Fitting an antibody to a bacterial DUF1330 protein

An arginine sits in a loop of our target, a bacterial DUF1330 domain-containing protein, offering a positive charge at its tip and a hydrocarbon stem below. Nearby lie a tyrosine and a helix rich in alanine and valine. Our binder is an antibody Fv. Every structure and effect here comes from prediction, with no binding measured.

The target: MKGYWIAQSDVKDEAGHALYVKAAVEYLKRQGAKTLVVYRGRYEVVEGAPRSRQLVQEFPDYETALAAYHSEEYREIRKLRADTADVDLVIVEGVAPLL

The starting Fv: VH: QVQLQQSGPGLVKPSGTLSLTCAVSGASIYEFGLWSWVRQSPGRGLEWIGGIDVFGNTTYSPSLKSRVTMSVDQPKNQFSLHLTSVTAADTAVYYCARKAEYKDYWGQGTLVTVSS VL: DIQLTQSPSSLSVSVGDRVTITCRASQAIYNYLAWYQQKPGKAPKLLLYATSNLQSGVPSRFSGSGSGTDFTLTISSLQPEDFATYYCQHYSYEYFFGGGTKVEIK

Numbering runs sequentially along each chain. Antibody residues carry VH or VL, and the rest belong to the target. Each round edits the best design so far, the parent.

Round one makes VH G56→E in CDR-H2 and VH Y102→K in CDR-H3. The starting Fv has no reliable placement, so their old contacts are unknown. Predicted affinity rises, and this becomes the parent. VH E56 forms a salt bridge with K29, while VH K102 finds no lasting partner. The charge pair may help position the antibody, though either edit could contribute.

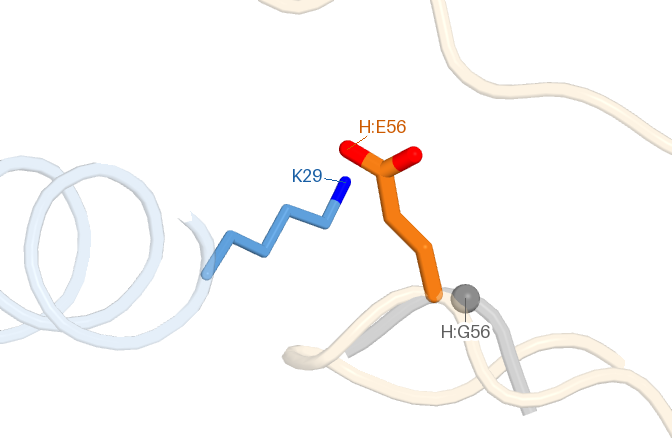
VH G56→E beside K29, with the old side chain gray, the new one orange and target residues blue. Only one of the repeated predictions is pictured each time, with dashes for its possible hydrogen bonds; a bond that most other predictions lack is treated as absent in the text.

Round two combines VH Y30→F and VH L34→W in CDR-H1 with VL E94→Y in CDR-L3. VH Y30 lies against the helix at A18, V21 and K22, VH L34 rests on R40, and VL E94 has no stable contact. The calculation favors the trio, and all carry forward. Each position keeps the same contacts, while VL Y32 gains a hydrogen bond to E44. Phenylalanine may suit the largely nonpolar helix face, but the credit cannot be divided.

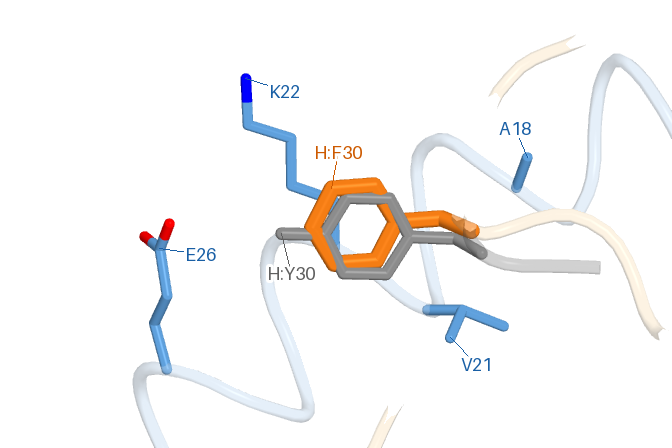
VH Y30→F with A18, V21, K22 and E26.

Round three tries VH E31→L, VH V54→L and VL Y91→I. VH E31 leans on E14, VH V54 grazes V21 and V25, and VL Y91 brushes R42. The variant is strongly disfavored by the calculation, so the parent stays. No dependable complex emerges, leaving no contacts to explain why.

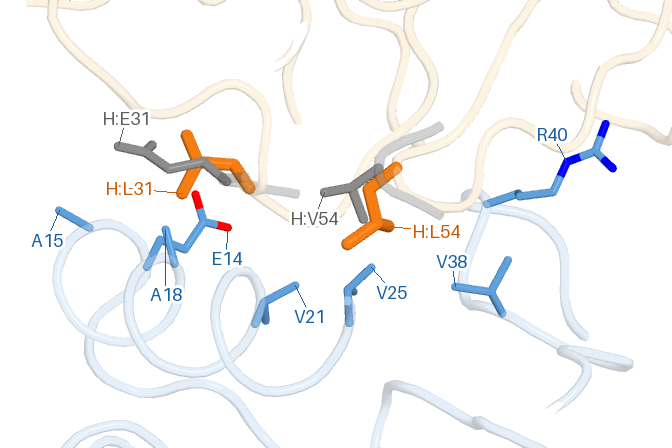
VH E31→L and VH V54→L with E14, A15, A18, V21, V25, V38 and R40.

Round four edits CDR-H2 with VH D53→F and VH N57→D. The aspartate skims V38 and R40, and the asparagine skims T35 and V38. Predicted affinity falls sharply, and neither is kept. VH F53 settles against V38, Y39 and R40, and VH F55 gains contacts, but VH D57 holds nothing and the antibody shifts. The K29 salt bridge and E44 hydrogen bond disappear.

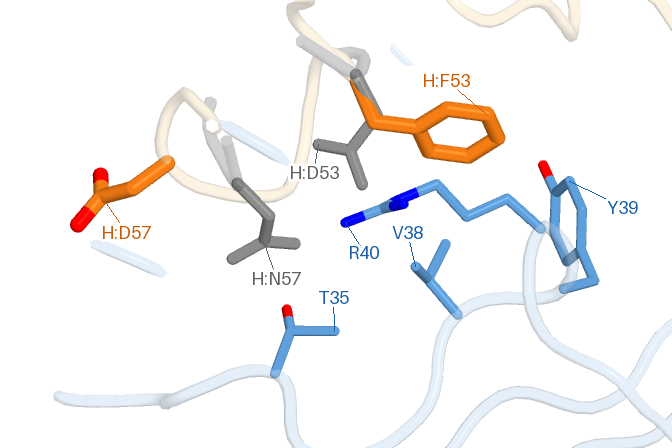
VH D53→F and VH N57→D with T35, V38, Y39 and R40.

Round five pairs VH D53→F with VH W34→L, replacing the lightly engaged aspartate and the tryptophan on R40. This design is predicted to bind much more tightly and becomes the parent. VH F53 covers V38, Y39 and R40, and VH L34 still meets R40. VH F55 gains V21, A24 and a backbone hydrogen bond to T35.

The K29 and E44 bonds vanish here too, so their loss alone hardly explains round four. The ring probably supplies useful nonpolar contact, but its benefit seems to depend on the smaller residue at VH 34, on keeping VH N57, or both.

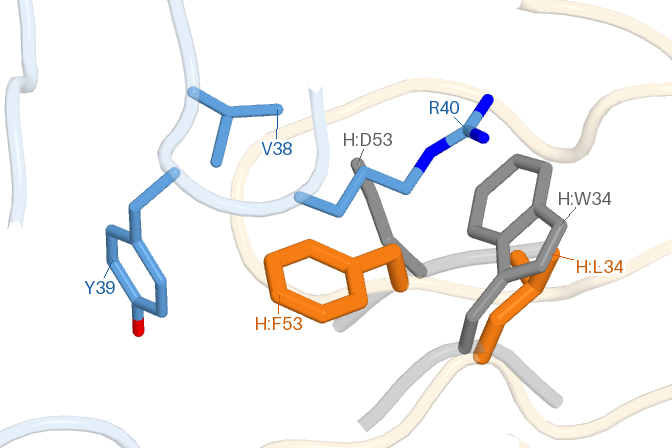
VH D53→F and VH W34→L with V38, Y39 and R40.

Round six makes VH F55→I, VL Y30→F and VL Y93→F. Besides its bond to T35, VH F55 spans V21, A24, V25, V38, Y39 and L55. VL Y30 just reaches E44, and VL Y93 lies on R40. The edits are predicted to diminish binding greatly and are dropped. Isoleucine keeps the backbone bond but loses V21, A24 and L55, and VH V54 leaves V21. Both new VL residues loosen their contacts. Isoleucine may be too short for this broad hydrophobic patch.

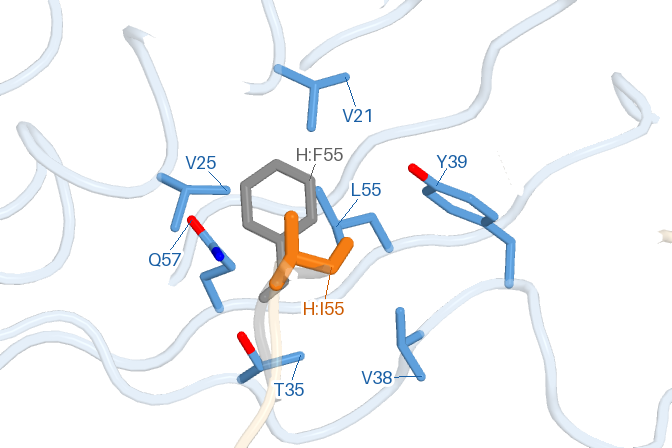
VH F55→I with V21, V25, T35, V38, Y39, L55 and Q57.

Round seven brings VH V54→I, VL Y32→E and VL Y93→G, at positions touching V21, R42 and R40 respectively. Predicted affinity drops steeply, and the parent stands. Isoleucine adds V25 and glutamate still meets R42, but glycine scarcely reaches R40. That arginine also loses VH L34 and a hydrogen bond from VH T59, so dismantling its surroundings is a plausible cause.

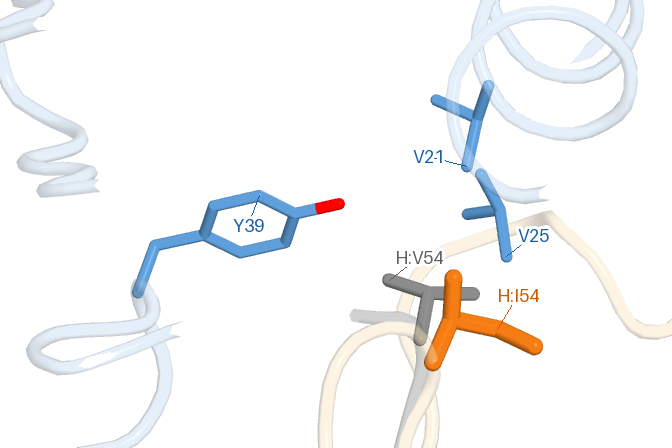
VH V54→I with V21, V25 and Y39.

Round eight tests VH S28→F, VH F32→L and VL Y91→R. VH S28 and VL Y91 lightly touch A18 and R42, respectively. VH F32 nestles against Y39, R40 and R53, its backbone hydrogen-bonded to E14. The calculation heavily disfavors this set, and it is discarded. The antibody has no credible placement. Losing the well-engaged ring could be responsible, as could putting a positive charge near R42.

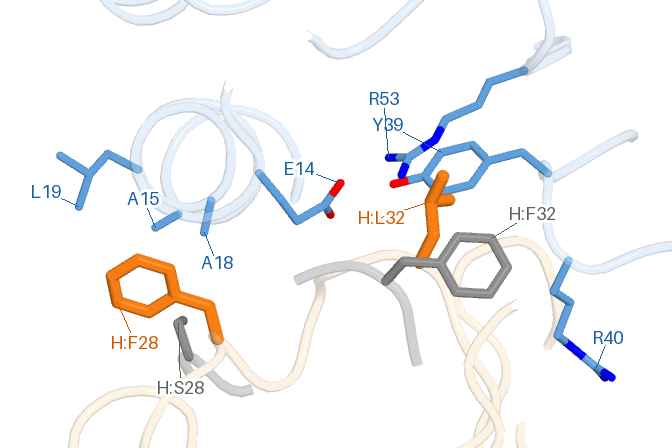
VH F32→L and VH S28→F, laid onto the parent's pose, with E14, A15, A18, L19, Y39, R40 and R53.

Round nine makes VH F30→Y, on the helix at A18, V21 and K22, and VH F53→Q, over V38, Y39 and R40. The variant is predicted to bind far more weakly and is set aside. Tyrosine preserves the helix contacts, but glutamine retains only R40, and VH F55 loses Y39. That points toward the polar glutamine as a poor cover for V38 and Y39.

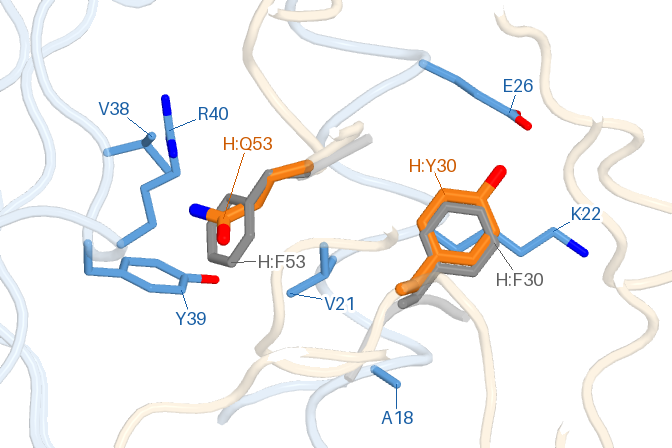
VH F30→Y and VH F53→Q with A18, V21, K22, E26, V38, Y39 and R40.

Round ten combines VH F55→I, in the hydrophobic patch, with VL Y30→W, at the edge near E44. Predicted affinity falls a long way, leaving the parent in place. Isoleucine gives up the same contacts as in round six, and tryptophan finds no steady partner. The repetition implicates the lost ring, although both rounds also replace VL Y30.

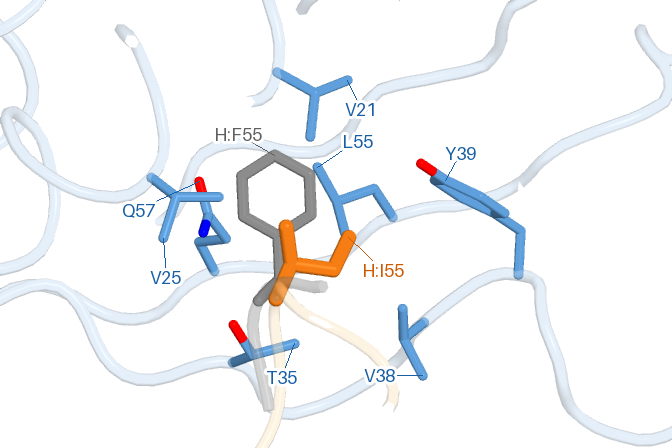
VH F55→I with V21, V25, T35, V38, Y39, L55 and Q57.

Round eleven makes VH I29→T, VH F53→D and VH E101→D. VH I29 has no regular partner, VH F53 covers V38 through R40, and VH E101 grazes R53. Together they are predicted to diminish binding substantially, and none is retained. VH D53 keeps V38 and forms a salt bridge with R40, yet loses Y39. VH D101 meets G41, VH F55 leaves V21 and A24, and VH E31 sits near the like-charged E14. The salt bridge apparently cannot offset this rearrangement.

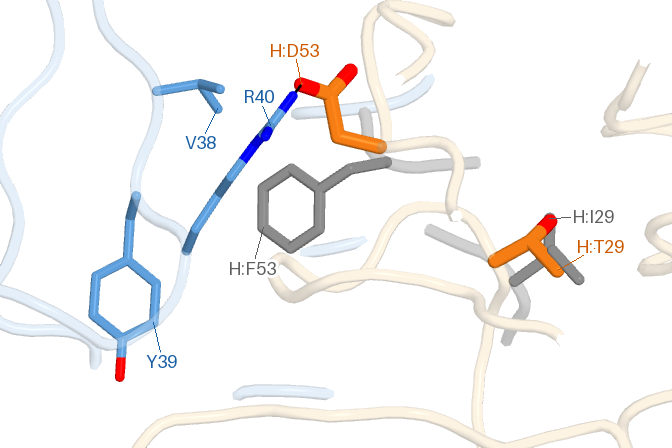
VH F53→D and VH I29→T with V38, Y39 and R40.

Round twelve applies VH F30→L and VH F53→S to the rings on the helix and on V38 through R40. The pair is strongly disfavored by the calculation and goes no further. No convincing pose remains, perhaps because both patches lose coverage at once.

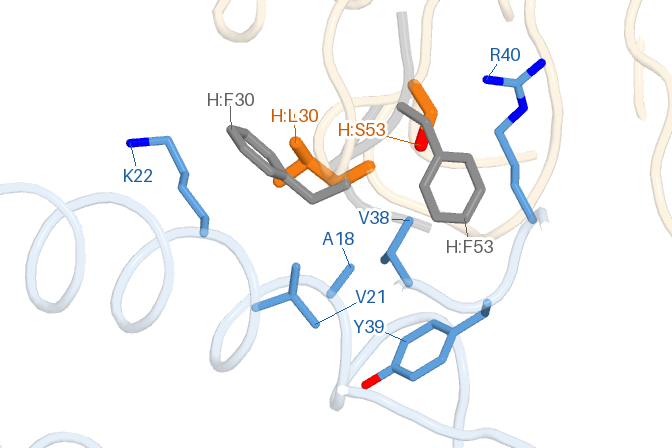
VH F30→L and VH F53→S with A18, V21, K22, V38, Y39 and R40.

Round thirteen introduces VH F30→T and VH V54→Y, both at positions touching V21, plus VH E101→W at the fringe near R53. Predicted affinity plunges, so we keep the parent. The placement becomes uncertain, and we cannot separate the lost ring from possible crowding by the new ones.

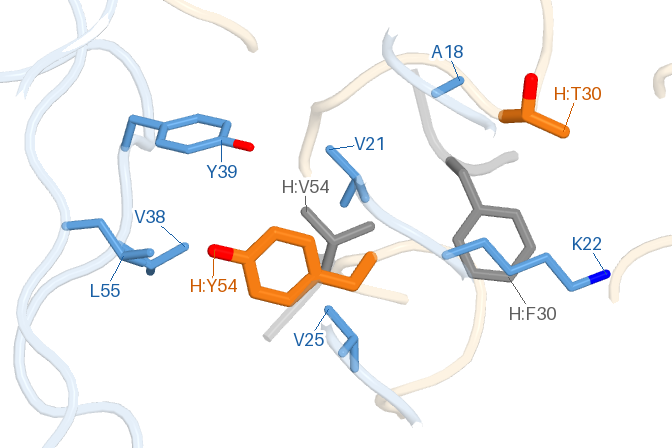
VH V54→Y and VH F30→T with A18, V21, K22, V25, V38, Y39 and L55.

Round fourteen pairs VH F30→S, on the helix, with VL Y32→P, against R42. Much weaker binding is predicted, and both are dropped. Again no trustworthy complex forms. Serine offers little nonpolar surface, and proline may distort CDR-L1.

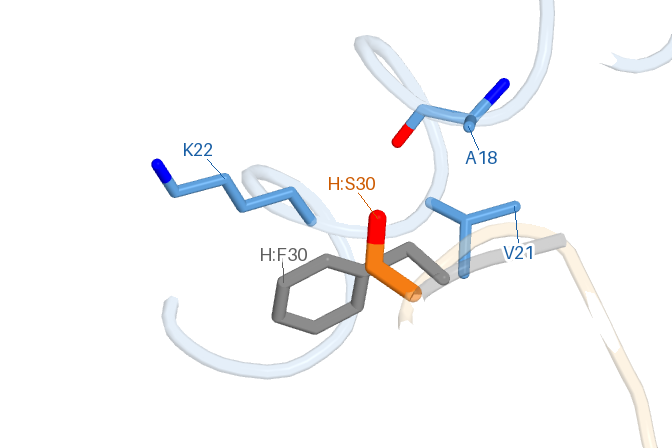
VH F30→S, laid onto the parent's pose, with A18, V21 and K22.

Round fifteen makes VH F53→M, over V38 through R40, and VL Y32→N, against R42. The calculation disfavors this by a wide margin, and the parent remains. Asparagine keeps R42, and VL S92 gains a backbone hydrogen bond to R40. But methionine loses V38, VH F55 loses V38 and Y39, and VL Y93 leaves R40. A flexible chain may not support its neighbors as a flat ring does.

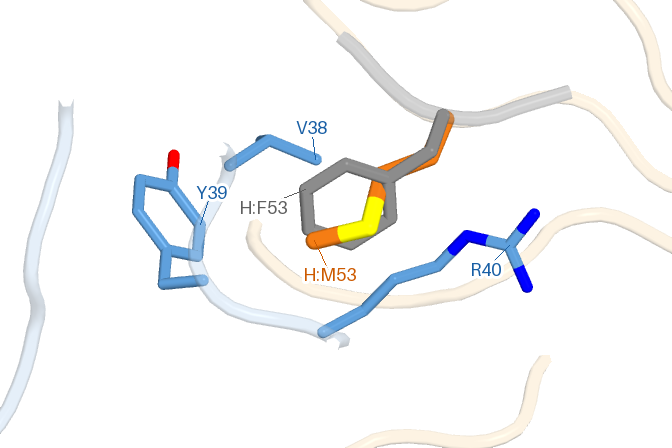
VH F53→M with V38, Y39 and R40.

The best design is therefore that of round five, predicted to bind far more tightly than the start, with a confidently modelled interface. It carries VH Y30→F, VH D53→F, VH G56→E, VH Y102→K and VL E94→Y.

Its sequence: VH: QVQLQQSGPGLVKPSGTLSLTCAVSGASIFEFGLWSWVRQSPGRGLEWIGGIFVFENTTYSPSLKSRVTMSVDQPKNQFSLHLTSVTAADTAVYYCARKAEKKDYWGQGTLVTVSS VL: DIQLTQSPSSLSVSVGDRVTITCRASQAIYNYLAWYQQKPGKAPKLLLYATSNLQSGVPSRFSGSGSGTDFTLTISSLQPEDFATYYCQHYSYYYFFGGGTKVEIK

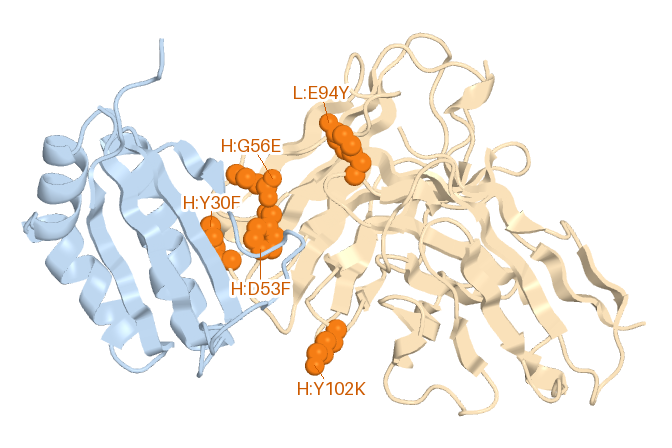
The final complex, with the target pale blue, the binder pale orange and side chains that differ from the start as orange spheres.

What does this target want? The predictions favor aromatic coverage from CDR-H1 and CDR-H2: VH F30 on the helix, VH F32 against Y39, R40 and R53, VH F53 over V38 through R40, and VH F55 bridging the helix and Y39. Compact VH V54 fits beside V21.

They also favor surrounding R40, with VH L34 and VL Y93 against it, a hydrogen bond from VH T59 and a salt bridge from VH E56, which now pairs here instead of with K29. VL Y32 and VL S92 attend to R42.

Since edits always came in groups, these preferences are inferences. The predictions argue against smaller or polar replacements for the central rings, against stripping side chains from around R40, and against trading broad packing for one new salt bridge.